Engineer: A loop arginine stands out at this site on an MmcQ/YjbR family DNA-binding protein from Bacteroidota.

The target sequence is: MDIEILRSICLSFPAVTEEVKWGNDLCFCVGEKMFCVTSLEPPHTFSFKVTDAKFDELSGSEGFKPAPYLARAKWVFVADPSKLSRKDLKNYLQQSYDLIKAKITKNNEKISE

The starting minibinder, 82 residues long, is: MAAPSRRLSGSERRELREIQRELEERILVLSDREALEYAVRLARLGQPSPAGAILYALAEENDLSVEEYERRFREVAREMAQ

Co-folded model of the target and the binder:
Amino acid sequence: MDIEILRSICLSFPAVTEEVKWGNDLCFCVGEKMFCVTSLEPPHTFSFKVTDAKFDELSGSEGFKPAPYLARAKWVFVADPSKLSRKDLKNYLQQSYDLIKAKITKNNEKISE
Amino acid sequence: MAAPSRRLSGSERRELREIQRELEERILVLSDREALEYAVRLARLGQPSPAGAILYALAEENDLSVEEYERRFREVAREMAQ
Repeated sequence: MDIEILRSICLSFPAVTEEVKWGNDLCFCVGEKMFCVTSLEPPHTFSFKVTDAKFDELSGSEGFKPAPYLARAKWVFVADPSKLSRKDLKNYLQQSYDLIKAKITKNNEKISE
Repeated sequence: MAAPSRRLSGSERRELREIQRELEERILVLSDREALEYAVRLARLGQPSPAGAILYALAEENDLSVEEYERRFREVAREMAQ
């Protein structure tokens, strides 16, 4: 996986910022919340947020596993990005972005009550 | 993290591998306290990305701020130092 492909897709979504966290993790964020994280060091494997149902499905699928440290928040890890089509990659990242964005909207509504 | 990774001793490398193995098996079923204890152990082994990721996931799962879990992390770290 060329990290520039990942960057180009993530940064194409509205209001995305790019941040380095924990010294070596490149994080793509909306509303200061991560929706995709990769390592600055090769290999540029990456993790993203999914629904509970999708977590159960993908955790048992070839090329995916629970994210080693983020799994309890329903993140999955892509060990071999070369097995993903560009279309599937865009769809997964869009879904992660939408999930995180929806949490921000819900939190703002809750706070304003 | 500003400081470069330090070299781990042989026993520290074994501890890191053991933590990674245990988390792979148990991350989904650990209590908050147990997860924080792993984060403290990882941080002491010079592993800020794994430790930070655990705190982030705890905060997201519980709808609390990362700052709250950083505070709890420090409390657990003090207790474990005794």

How do they meet?

Analyst: The structures and binding effects may be plausible, but all are computed rather than measured. That arginine, target Arg72, forms salt bridges with binder Asp32 and Glu61 and hydrogen bonds to the binder's backbone at Ile27 and Leu30. The binder's third helix lies across target Trp22, Met34, Tyr69 and Leu70.

Engineer: What happens with S49F, I54L and D63Y?

Analyst: The modelled interface improves, and this becomes the working design. In the third helix, binder Phe49 trades serine's hydrogen bond to target Asp25 for packing against Trp22, Asp25 and Val37, while Leu54 still meets target Tyr69. Loop position 63, previously unengaged, reaches target Lys103 and Lys106. Burying more surface may help, but no replacement is isolated.

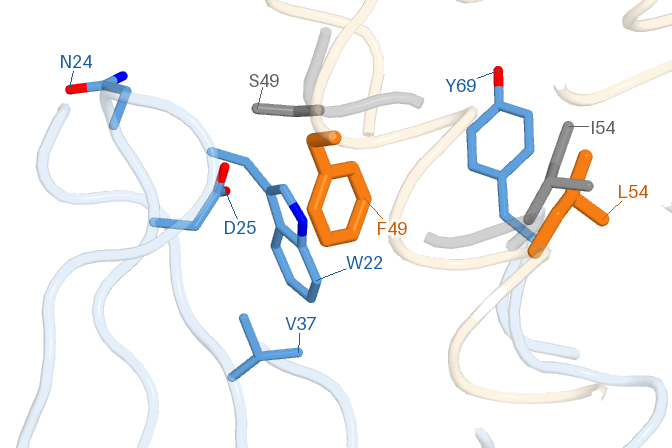
S49F and I54L near target Trp22, Asp25, Val37 and Tyr69, with old side chains gray, new ones orange and target residues blue. Only one of the repeated predictions is pictured each time, with dashes for its possible hydrogen bonds; the text goes by what most predictions agree on, which may be fewer bonds.

Engineer: And adding A35Y with L58W?

Analyst: The calculation disfavors them. Binder Tyr35, in the second helix, rests against target Arg72, which alanine only grazes, while Trp58 finds no lasting partner. Salt bridges from binder Glu60 to target Lys49 and binder Glu61 to target Arg72 disappear, so the bulk may disturb nearby charge pairs.

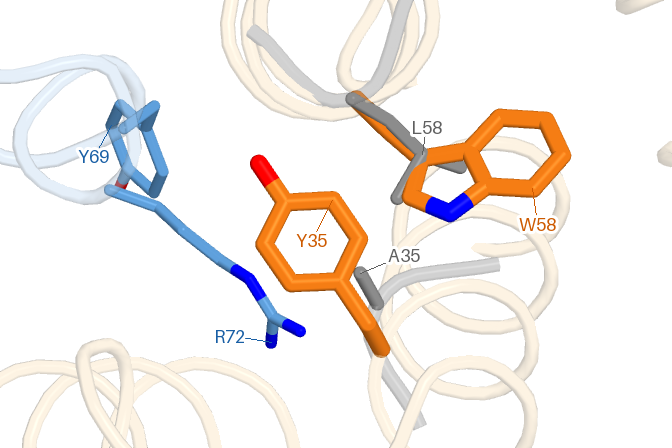
A35Y and L58W beside target Tyr69 and Arg72.

Engineer: What about Y56R with Y63A?

Analyst: The modelled interface deteriorates sharply, and the binder cannot be placed reliably. In the working design, binder Tyr56 lies against target Met34, Leu70 and Trp75 and hydrogen bonds to the Met34 backbone. Arginine probably suits that largely nonpolar patch poorly, though removing the binder's Tyr63 ring may contribute.

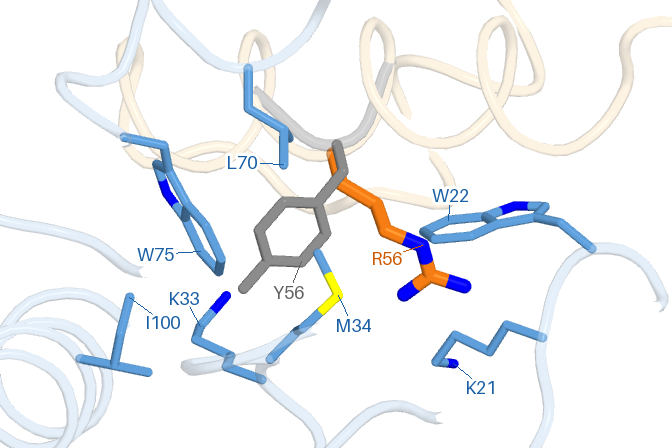
Y56R overlaid on the earlier pose, near target Trp22, Met34, Leu70 and Trp75.

Engineer: How do I27Y and L28E fare, in the loop after the first helix?

Analyst: The modelled interaction gets much weaker. Binder position 27 shifts from target Ala71 to Arg72. Binder Glu28 pairs with target Lys74, but gives up leucine's contact with Phe55 and Ala71. An exposed salt bridge may be poor compensation for that hydrophobic packing.

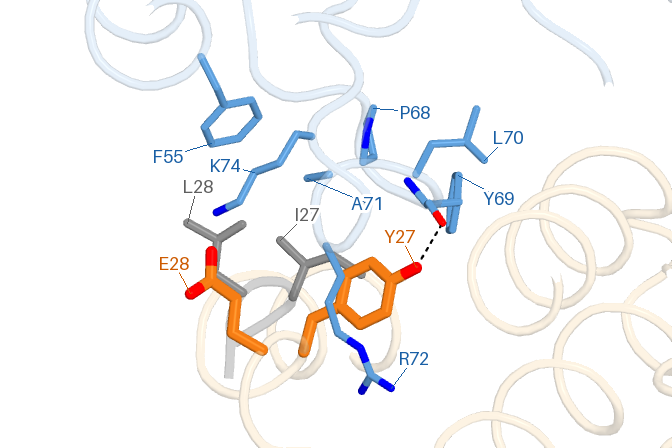
I27Y and L28E among target Phe55, Ala71, Arg72 and Lys74.

Engineer: What do A35E and L54R do?

Analyst: They are strongly disfavored by the calculation, leaving no trustworthy arrangement of the complex. Beforehand, binder Leu54 sits against target Tyr69 and binder Ala35 skims target Arg72. Burying a charge in leucine's place could be costly, although the two effects cannot be separated.

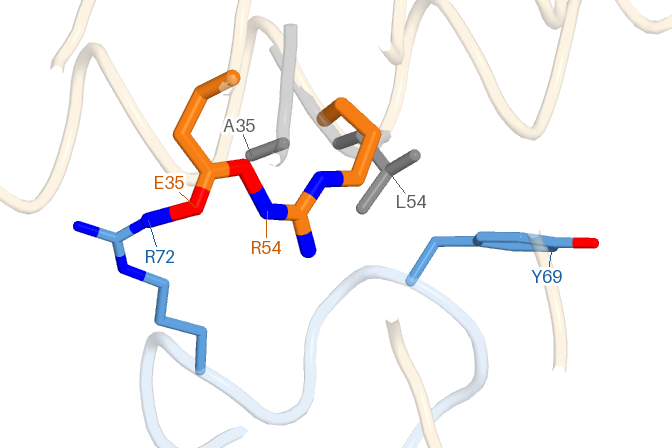
L54R and A35E with target Tyr69 and Arg72.

Engineer: And L30K with F49W?

Analyst: This variant's modelled interaction is far weaker. Binder Trp49 hydrogen bonds to target Asp25 and reaches Tyr69, but leaves Val37. In the binder's loop, position 30 loses its backbone hydrogen bond to target Arg72, and Leu28 comes off target Phe55 and Ala71. Loosening that loop may outweigh anything the larger ring adds.

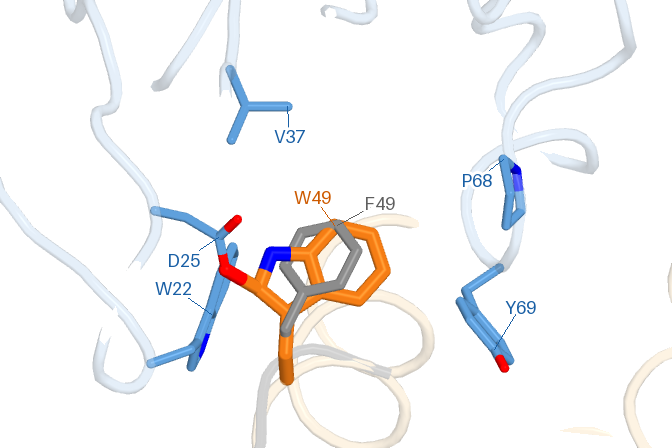
F49W near target Trp22, Asp25, Val37 and Tyr69.

Engineer: What comes of E61V and Y63D?

Analyst: The calculation favors them, and both enter the working design. Binder Val61 gives up a salt bridge to target Arg72 but still nestles against Arg72 and Ala73. Binder position 63 returns to aspartate, exchanging tyrosine's contacts for a salt bridge with target Lys103, and binder Glu60 gains contact with target Ala73. A compact nonpolar side chain seems sufficient at 61, though either replacement could drive the gain.

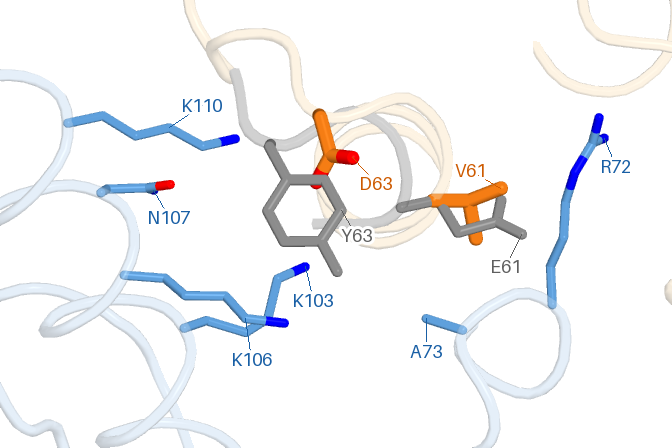
Y63D and E61V beside target Arg72, Ala73, Lys103 and Lys106.

Engineer: How about A35L with A53H?

Analyst: The modelled interface deteriorates. Binder Leu35 leans on target Arg72. Where binder Ala53 touches only target Leu70, histidine also reaches Trp22, Val37 and Tyr69 and hydrogen bonds to Asp25. Binder Pro48 loses target Trp22, however, which might reflect crowding where binder Phe49 already sits.

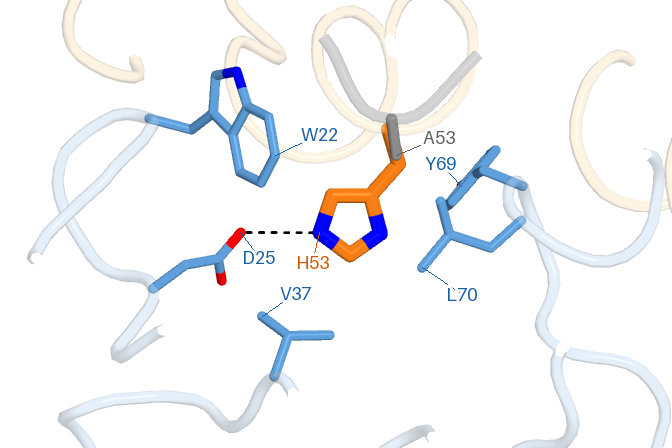
A53H among target Trp22, Asp25, Val37, Tyr69 and Leu70.

Engineer: And A2L with S31G?

Analyst: The pair is disfavored by the calculation. Binder position 2 has no persistent target contact either way. Binder Ser31 makes a backbone hydrogen bond to target Arg72, whereas glycine hardly meets it. Glycine retains the backbone groups, so its flexibility may be what unsettles the loop.

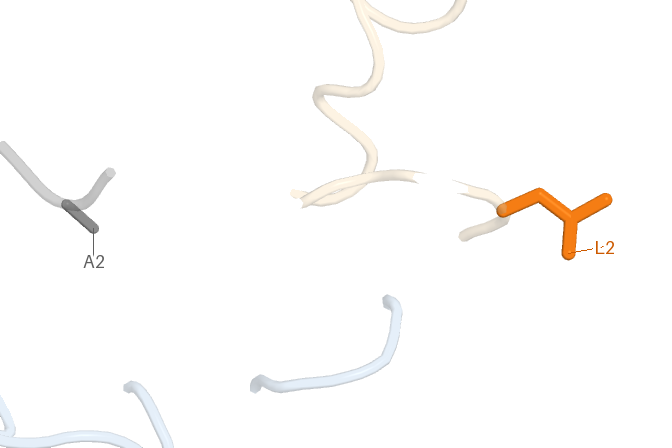
A2L, with the old binder overlaid on the new pose and no target residue close enough to draw.

Engineer: What follows from L30F, L42N and E60Q?

Analyst: The modelled interaction weakens greatly, with no dependable placement. In the working design, binder Leu30 bonds through its backbone to target Arg72, and binder Leu42 touches target Tyr69. Binder Glu60 forms a salt bridge with target Lys49 and a hydrogen bond with Trp75. Losing that charge, or the nonpolar side chain at 42, could matter, but the cause is unresolved.

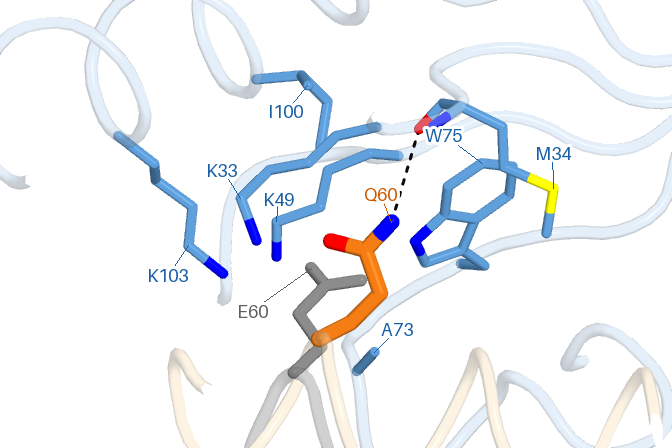
E60Q near target Lys49, Ala73, Trp75 and Lys103.

Engineer: What about Y56M and E60Y?

Analyst: The calculation strongly disfavors them, and the binder's position is again uncertain. Methionine lacks the hydroxyl that binder Tyr56 can offer the target's Met34 backbone, and tyrosine cannot reproduce binder Glu60's salt bridge to target Lys49. This patch probably needs specific polar partners as well as packing.

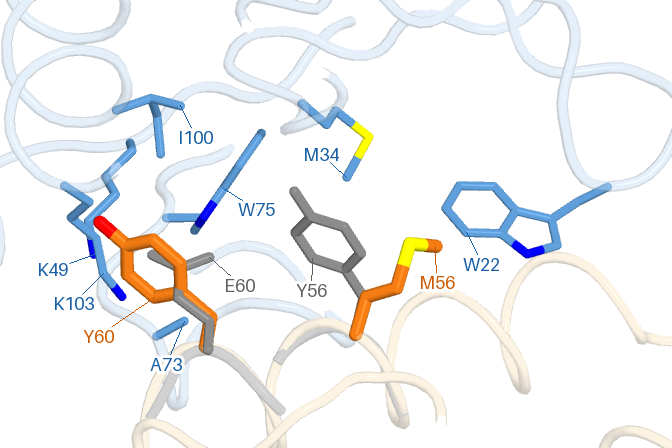
E60Y and Y56M overlaid on the earlier pose, near target Met34, Lys49 and Trp75.

Engineer: And F49S with A53H?

Analyst: The modelled interaction gets stronger, so the working design takes both. Binder Ser49 sheds the ring's packing and regains its hydrogen bond to target Asp25. Binder His53 also bonds to Asp25, and extends alanine's contact with target Leu70 to Trp22, Val37 and Tyr69. Histidine makes these same contacts in the disfavored variant containing Phe49, suggesting that it needs a small neighbor, although A35L clouds that comparison.

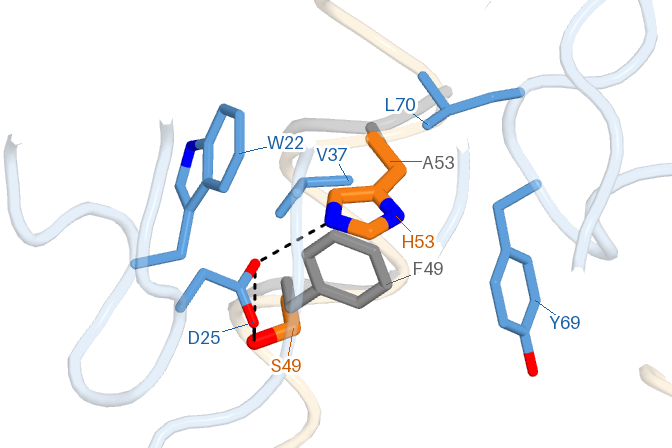
A53H and F49S with target Trp22, Asp25, Val37, Tyr69 and Leu70.

Engineer: How do A57L and L58W fare?

Analyst: There is a large deterioration in the modelled interface. Binder position 57 moves from target Leu70 to Arg72 and Ala73, while Trp58 makes no stable contact. Binder Leu28 loses target Phe55, and binder Asp32 loses its salt bridge to target Arg72. The added bulk may shift the binder against the target's loop.

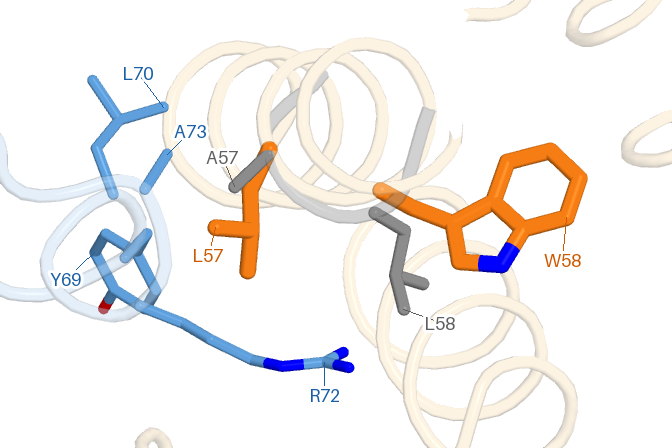
A57L and L58W beside target Leu70, Arg72 and Ala73.

Engineer: What do A3Y and L30Y give?

Analyst: A weaker modelled interaction. Binder position 3 remains unengaged. Binder Tyr30 lies against target Arg72 in place of the backbone hydrogen bond, and binder Ile27 loses target Ala71 and Arg72. The ring may distort a loop whose shape matters.

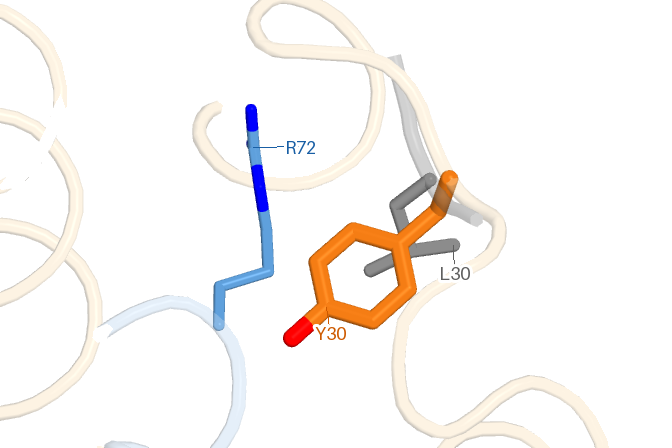
L30Y next to target Arg72.

Engineer: And E24A with A57G?

Analyst: The modelled interface is about as good as before, and the working design stays. Binder position 24, in the first helix, has no regular target partner in either form. Binder Gly57 only brushes target Leu70 and Ala73, so alanine's firmer contact with Leu70 appears dispensable here.

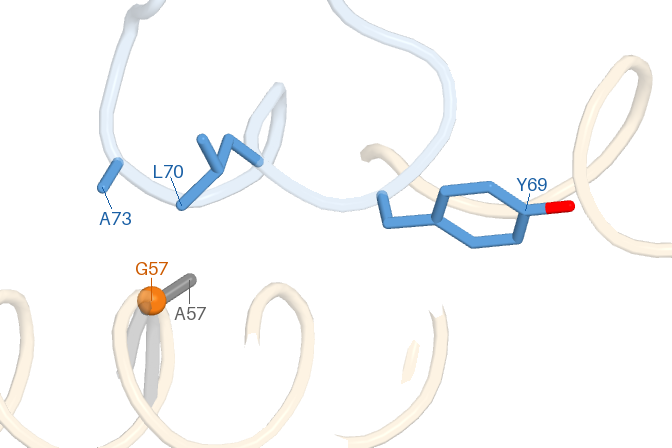
A57G near target Tyr69, Leu70 and Ala73.

Engineer: What happens with M1I, S49F and G52M?

Analyst: They are heavily disfavored by the calculation. Binder position 1 stays out of the interface. Binder Phe49 and Met52 both press on target Trp22, but serine's hydrogen bond to Asp25 goes, and binder His53 loses target Val37. This again suggests crowding around the histidine, with Met52 possibly contributing.

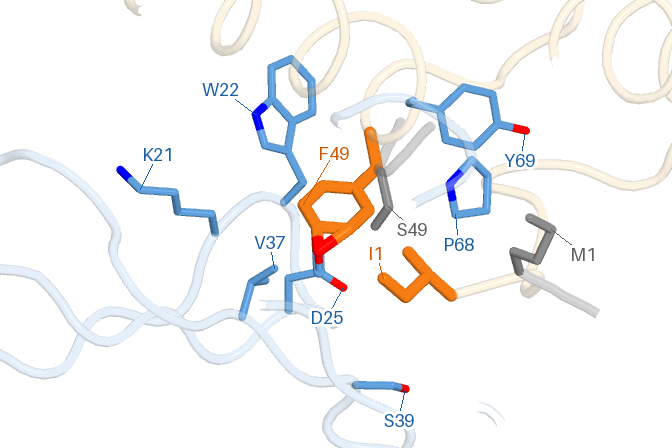
S49F and M1I, with target Trp22, Asp25, Val37 and Tyr69 drawn.

Engineer: And P50T with A57M?

Analyst: The modelled interaction becomes much weaker. Binder Thr50 keeps proline's contact with target Tyr69, while Met57 reaches beyond target Leu70 to Arg72. Binder Ile27 loses target Ala71 and Arg72, and binder Leu28 loses target Phe55. As with leucine, bulk at 57 may displace the binder's loop, though neither replacement appears alone.

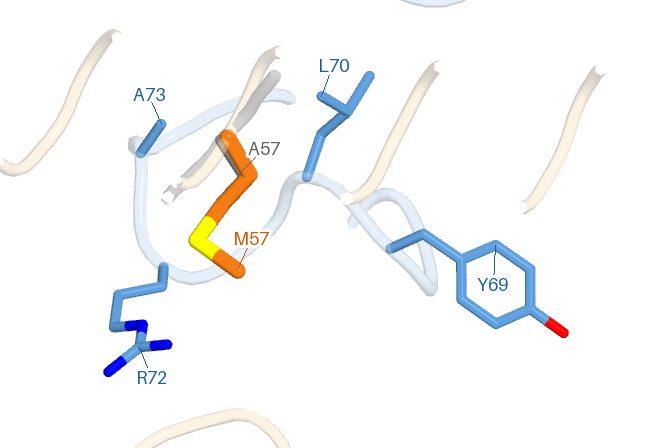
A57M among target Tyr69, Leu70, Arg72 and Ala73.

Engineer: Which design is best overall?

Analyst: The working design carrying A53H, I54L and E61V, with positions 49 and 63 back at their starting residues. The calculation strongly favors it over the start and predicts its interface with confidence.

Its sequence is: MAAPSRRLSGSERRELREIQRELEERILVLSDREALEYAVRLARLGQPSPAGHLLYALAEVNDLSVEEYERRFREVAREMAQ

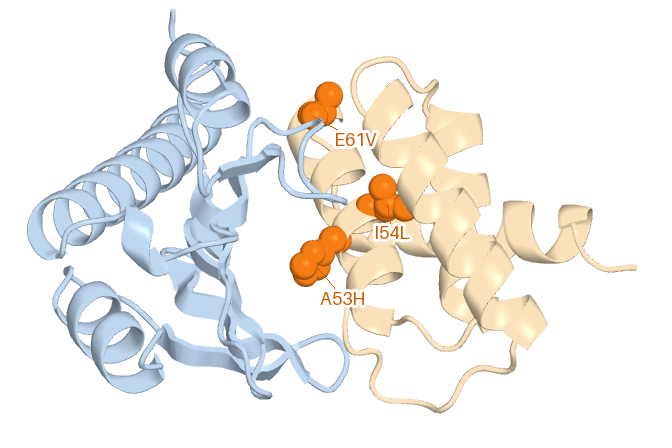
The final complex, with the target pale blue, the binder pale orange and side chains that differ from the start as orange spheres.

Engineer: What does this target want from a binder?

Analyst: The predictions favor a third helix combining snug packing with polar partners, though these preferences are inferred from grouped replacements. Binder His53 and a small Ser49 share target Asp25, with the histidine ring covering Trp22, Val37, Tyr69 and Leu70. Binder Tyr56 supplies a ring and a hydrogen bond at target Met34, and Glu60 supplies an acid for target Lys49 and Trp75. Binder Leu23, Leu42, Pro50 and Leu54 give target Tyr69 nonpolar surroundings, and compact Val61 fits beside target Arg72 and Ala73.

They also favor preserving the binder's loop region: hydrophobic Ile27 and Leu28 at the target's Ala71 and Phe55 patch, and the Leu30 backbone and acidic Asp32 at target Arg72. They argue against arginine at binder 54 or 56, larger side chains at 57 and 58, bulk beside His53, and new contacts that come at the expense of that loop.